Side-chain swaps in a minibinder against integration host factor subunit beta

The target was integration host factor subunit beta from Haemophilus ducreyi.

Target sequence: MTKSELIEKLIALNPSLPEKAVEDGVKDILENIMLTLEQAKRVEIRGFGSFSLHYRQPRIGRNPKTGASVKLDAKYVPHFKAGKDLKERVDLV

Starting binder: MSEFEKFLRELVEELEKAAENAEKSENPSGETLIVDLDTEGMSIEAISRIIVGKARIAQNSKSPAVRKLARGRGLAALFALALRLDEEQ

Predicted structure:
């Protein structure tokens, strides 16, 4: 299920509300995760799991084709960790 | 692959923008935003009404604390709905 499909379901379940109001509201709620991670904070959704950014420090790597040194800049990488209850309810790989 | 897993993958892809923006942060925080809502025994219709209700509060309240709580409750409810739709088809 995509974000758009979830929004469509919510619109159908709330026919007295304008579609745009439902769409904007759902996008605002989901943006909460992005805005929190932008502050380098974590998000825990009780019963589901947590979102975080993992920091990778600057380092010197190698170009695997040439062997030449390459500077790898610092980078944040997104990560979701499923909680125990979610793993039992959904077969996550 | 479950429909809930597809939902999660789409969200993680969107979080790559947050990762890019976080590179401008001077000091990573250890703080965690914890969100929760007990949806046990609730119908899909009831959960949906909570989601839209909390979204309205988050957009309309003049209190930053009320807006923050509403966004968190809405987020927990939204995840609960997404999982219910996957399980109940």
């Amino acid at each position: 299920m995509t974000k758009s499909e979830l929004i469509e379901k919510l619109i159908a379940l709330n026919p007295s509300l304008p579609e745009k109001a439902v769409e904007d509201g759902v996008k605002d709620i989901l943006e909460n995760i992005m805005l929190t991670l932008e502050q380098a904070k974590r998000v825990e959704i009780r019963g589901f799991g947590s979102f975080s950014l993992h920091y990778r420090q600057p380092r010197i790597g190698r170009n695997p084709k040439t062997g030449a040194s390459v500077k790898l800049d610092a980078k944040y990488v997104p990560h979701f960790k499923a909680g125990k209850d979610l793993k039992e309810r959904v077969d996550l790989v | 692959m479950s429909e809930f897993e597809k939902f999660l993958r789409e969200l993680v892809e969107e979080l790559e923008k947050a990762a890019e923006n976080a590179e401008k942060s001077e000091n990573p925080s250890g703080e965690t935003l914890i969100v929760d809502l007990d949806t046990e025994g609730m119908s899909i219709e009831a959960i949906s009404r909570i989601i839209v209700g909390k979204a309205r509060i988050a957009q309309n309240s003049k209190s930053p604390a009320v807006r923050k709580l509403a966004r968190g409750r809405g987020l927990a409810a939204l995840f609960a709905l997404a999982l219910r739709l996957d399980e109940e088809q």

All structures and binding outcomes below were predicted by computation, not measured.

1. The first candidate introduced E5F+L78M into the parent sequence (the best binder so far). Binder E5 had touched target L92, and binder L78 had packed against target L6, V26 and L30. The complex was predicted to form less readily. F5 found no stable partner, while M78 kept the leucine's contacts and added target I29. Neither swap could be blamed individually.

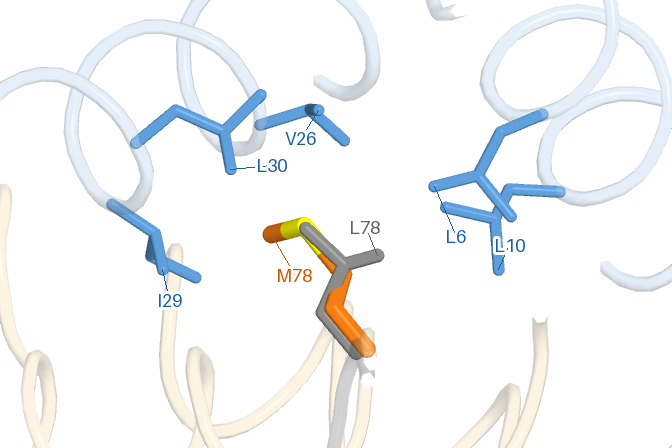
L78M near target L6, V26, I29 and L30, with the old side chain gray, the new one orange and target residues blue. In every panel, a dashed line is a polar contact in that particular model; only those that persist from model to model count as bonds in the text.

2. In E3Y+E31L, binder E3 had hydrogen-bonded to target M1 and lain near the like-charged target E5, while binder E31 had formed a salt bridge with target K41. The predicted binding verdict was unfavorable. Y3 removed the like-charge pairing but lost a hydrogen bond, and L31 lost the salt bridge and a backbone bond to target R42. These polar losses may have outweighed any relief from repulsion.

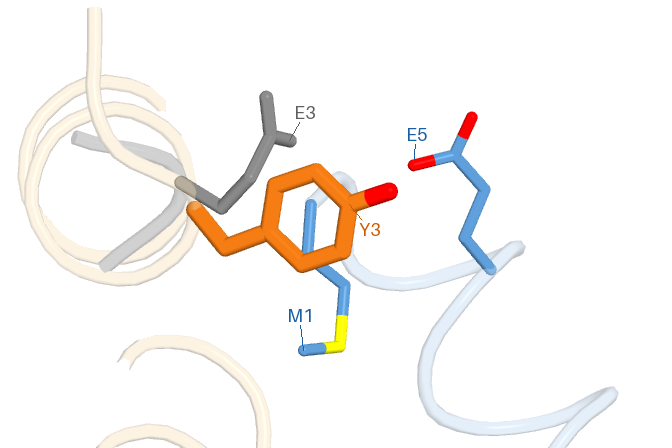
E3Y beside target M1 and E5.

3. E10L replaced a first-helix glutamate that had touched target T2 and K3 and hydrogen-bonded to the K3 backbone. The variant was expected to bind far less avidly than the parent sequence. Leucine reached target L6 but could not make the hydrogen bond, and binder E3 let go of target M1. A polar side chain probably helped anchor the target's N-terminus.

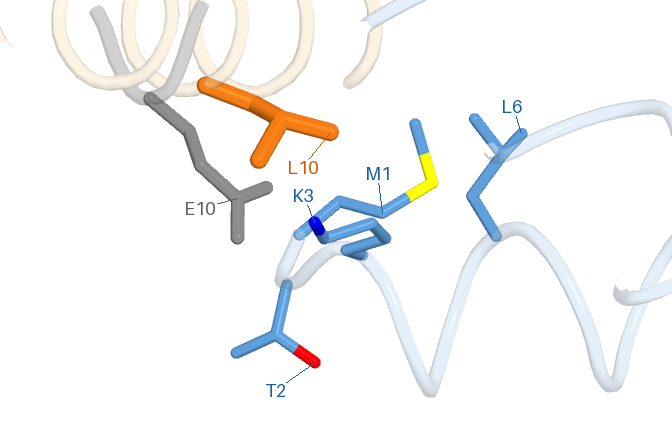
E10L with target M1, T2, K3 and L6.

4. L78I altered the third-helix leucine that had contacted target L6, V26 and L30. The swap seemed to enhance predicted affinity, and the candidate became the parent sequence. I78 packed against target I29 and L30, and binder A18 gained contact with target E38. The β-branched shape may have suited this hydrophobic patch better, although the contacts alone did not explain the gain.

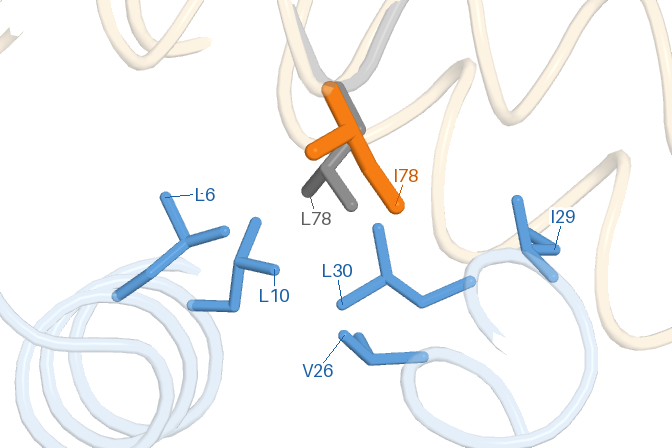
L78I among target L6, V26, I29 and L30.

5. In P28K+I51L, the binder's loop residue P28 had grazed target Q39 and A40, and its second-helix I51 had rested on target L10. When the pair was modeled, the complex was destabilized. K28 made no lasting contact, and L51 still touched target L10, but binder V52 lost target V22. A looser loop or altered helix packing could have been responsible.

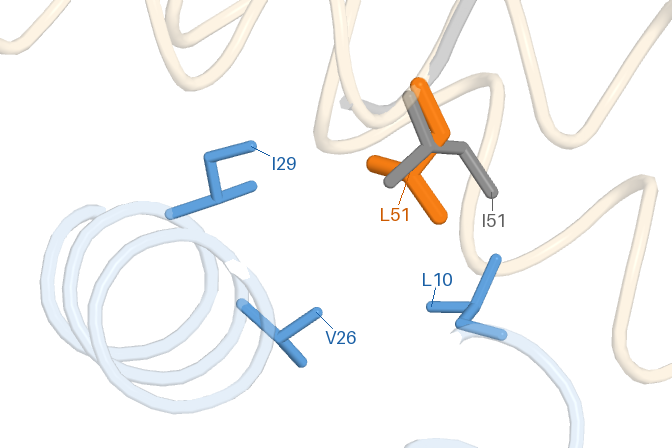
I51L near target L10, V26 and I29.

6. V35A shortened a binder strand residue that had formed backbone bonds with target E44 and R46 and packed against target I45. The complex was predicted to form less readily. Alanine kept these contacts, though binder N21 lost its hydrogen bond to target E38. Valine's greater bulk and preference for strands probably supported the pairing of the two chains.

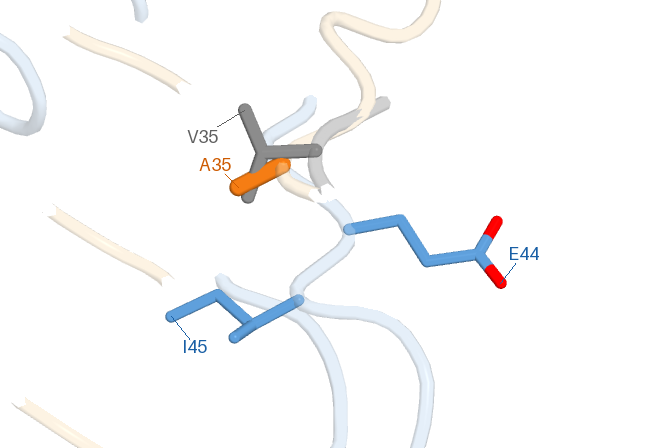
V35A beside target E44 and I45.

7. I34L+I44L exchanged two binder isoleucines: I34, in the strand, had lain against target R46, and I44 had brushed target L13. The computed verdict was weaker binding. L34 shifted to target E44, and L44 remained peripheral. A new salt bridge from binder D36 to target R46 did not compensate, perhaps because the strand had again lost a β-branched residue.

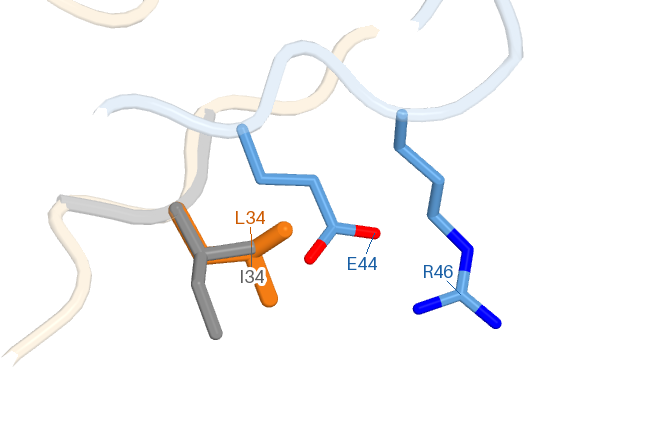
I34L with target E44 and R46.

8. In S2M+N21Y, binder S2 had only skimmed target V90, whereas binder N21 had hydrogen-bonded to target E38. The variant was predicted to bind far less avidly than the parent sequence. M2 had no consistent partner. Y21 touched target E38 without the hydrogen bond, and binder A18 lost that same glutamate, suggesting a poor fit for the ring, although it was not tested alone.

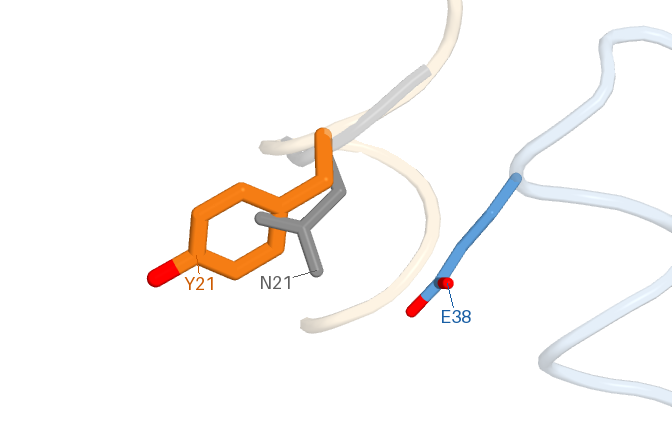
N21Y beside target E38.

9. T32D+A55H changed binder T32, which had contacted target R42 and E44, and binder A55, which had sat against target G25. The pair seemed to diminish predicted affinity sharply. D32 hydrogen-bonded to the backbone of target R42, and H55 reached target G25, D28 and I29. Despite these additions, histidine may have crowded the close approach that a glycine allows, or aspartate may have weakened the strand.

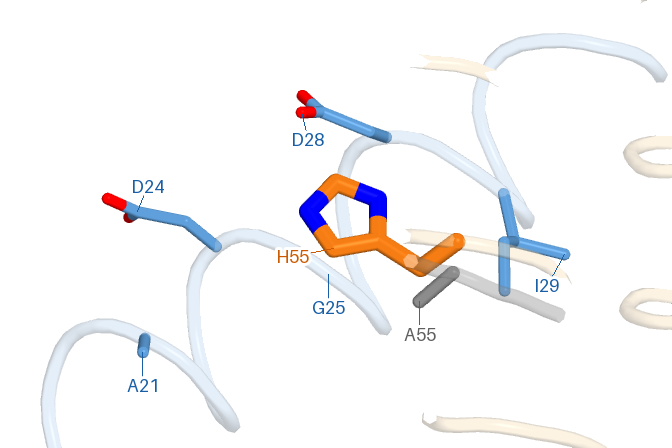
A55H near target G25, D28 and I29.

10. In G30Q+E45I, binder G30 had lain at the fringe of target A40 and R42, and binder E45 had touched target L13. In the model, the complex was essentially unaffected, and the parent sequence was retained. Q30 had no regular contact and I45 only grazed target L13, so both positions appeared peripheral.

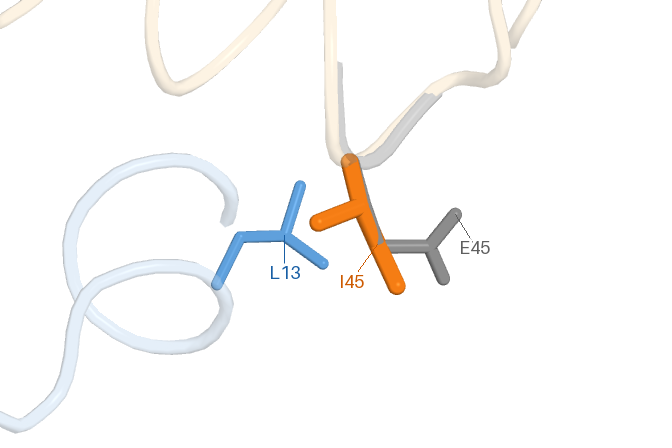
E45I beside target L13.

11. A18W enlarged a first-helix alanine that had packed against target M34 and E38. The complex was predicted to form about as readily, and the swap was not kept. Tryptophan added target L37, but binder N21 lost target E38 and binder V12 lost target P78. The gains and losses plausibly cancelled.

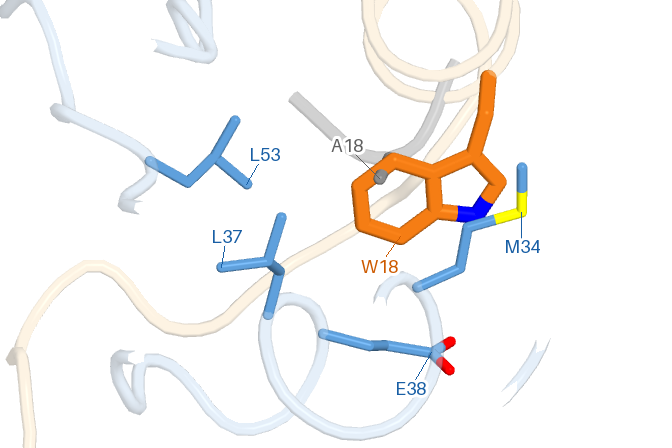
A18W with target M34, L37 and E38, the old binder laid onto the new pose.

12. L83D replaced a third-helix leucine that had contacted target F48, L86 and R89. The verdict on predicted binding was a decline. Aspartate formed a salt bridge with target R89 and still touched target F48, but lost target L86. The ion pair probably did not repay the cost of placing a charge in a largely hydrophobic site.

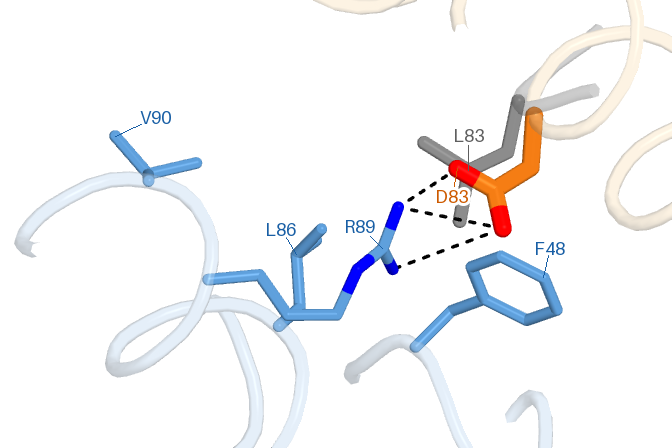
L83D among target F48, L86, R89 and V90.

13. E14H changed the binder glutamate that had formed a salt bridge with target K3. This candidate was expected to bind less avidly than the parent sequence. Histidine made only glancing contact with target K3 and M34, suggesting that the negative charge had been useful.

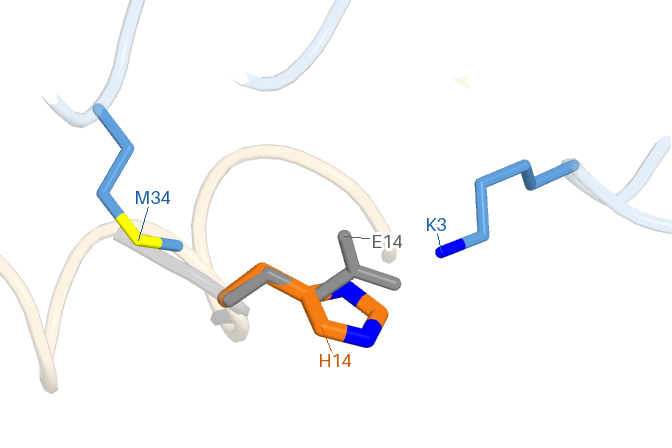
E14H near target K3 and M34.

14. In E10Q+A76L, binder E10 had touched target T2 and bonded to the target K3 backbone, while binder A76 had just reached target I45 and F48. The swaps appeared to reduce computed affinity. Q10 preserved the glutamate's contacts, and L76 packed more fully against target I45 and F48, but binder F4 lost target F48. Either the missing charge or the added bulk might have been at fault.

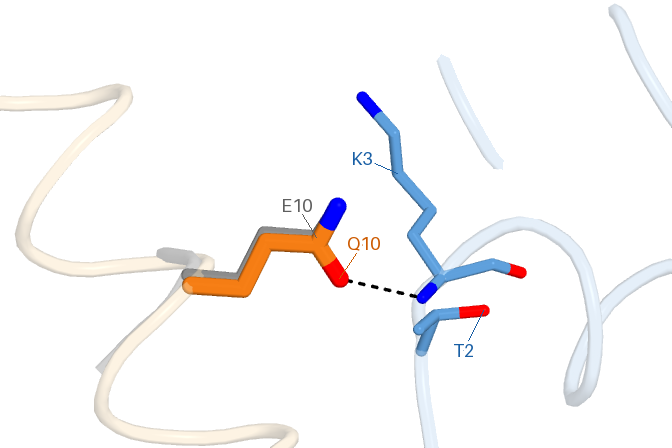
E10Q beside target T2 and K3.

15. In L15S+A76N, binder L15 had packed against target I33, M34, L37, F51 and P78, and binder A76 had lightly touched target I45 and F48. When these swaps were modeled, the complex was stabilized, and the candidate became the parent sequence. S15 retained only target P78, while N76 hydrogen-bonded to the target R46 backbone and binder V12 gained target F51. The new bond, or resettling of the first helix, may have outweighed the lost packing, but neither swap was isolated.

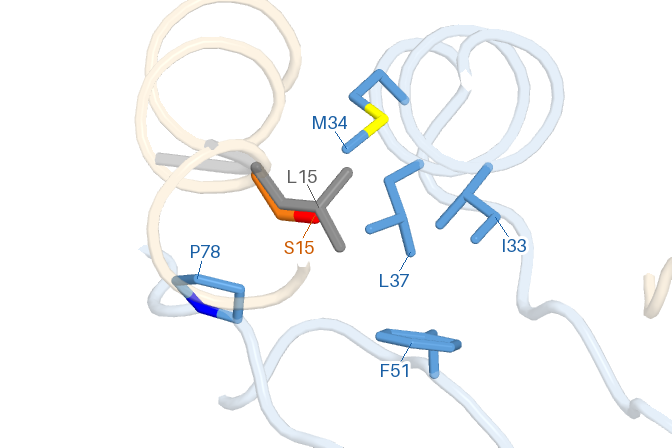
L15S with target I33, M34, L37, F51 and P78.

16. In V52E+A82S, binder V52 had nestled against target N14, L17 and V22, and binder A82 had grazed target M1 and L6. The complex was predicted to form far less readily. E52 kept only target L17, while S82 stayed marginal. A charge in this mostly nonpolar spot was a plausible cause, though the serine could have contributed.

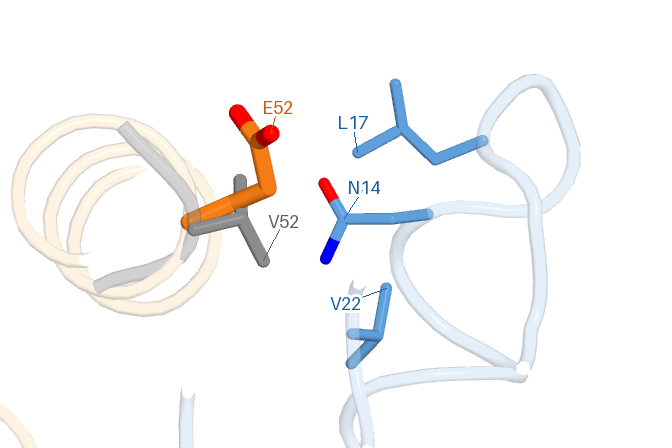
V52E near target N14, L17 and V22.

The best design carried L15S+A76N+L78I and was predicted to bind better than the starting binder, with a confidently modeled interface.

Final binder: MSEFEKFLRELVEESEKAAENAEKSENPSGETLIVDLDTEGMSIEAISRIIVGKARIAQNSKSPAVRKLARGRGLNAIFALALRLDEEQ

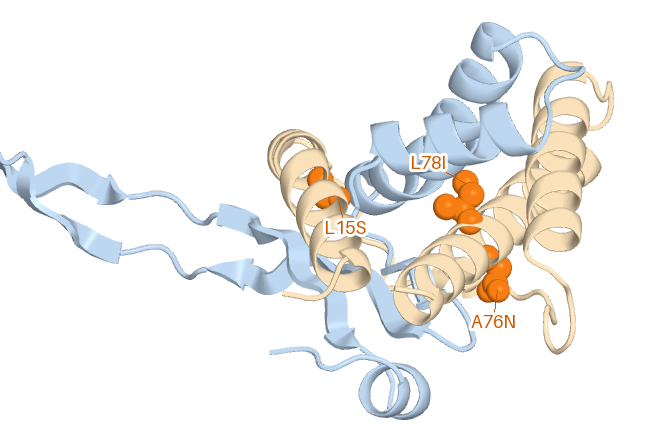
The final complex, with the target pale blue, the binder pale orange and the side chains that differ from the start as orange spheres.

Overall, the predictions favored a hydrophobic center with specific polar contacts around it. Binder L75, I78 and F79 covered target I29, L30, I33, I45, F48 and F51, with isoleucine preferred to leucine at 78. Leucine at binder 83 suited the patch around target F48 and L86, and valine at 52 sat against target L17 and V22. Binder residues 31–35 paired with the target strand around R42 and E44, where valine was favored at 35 and the best design kept T32 and I34.

Among polar positions, the predictions favored binder glutamates at 10 and 14, facing target K3. The best design also retained binder E31 against target K41 and binder N21 against target E38, and its S15 and N76 were supported only as a pair. The models argued against removing these polar anchors, shrinking binder V35 or placing acids at binder 83 and probably 52, and they cast doubt on bulk at binder 55, opposite target G25. Extra contacts alone did not reliably improve predicted binding.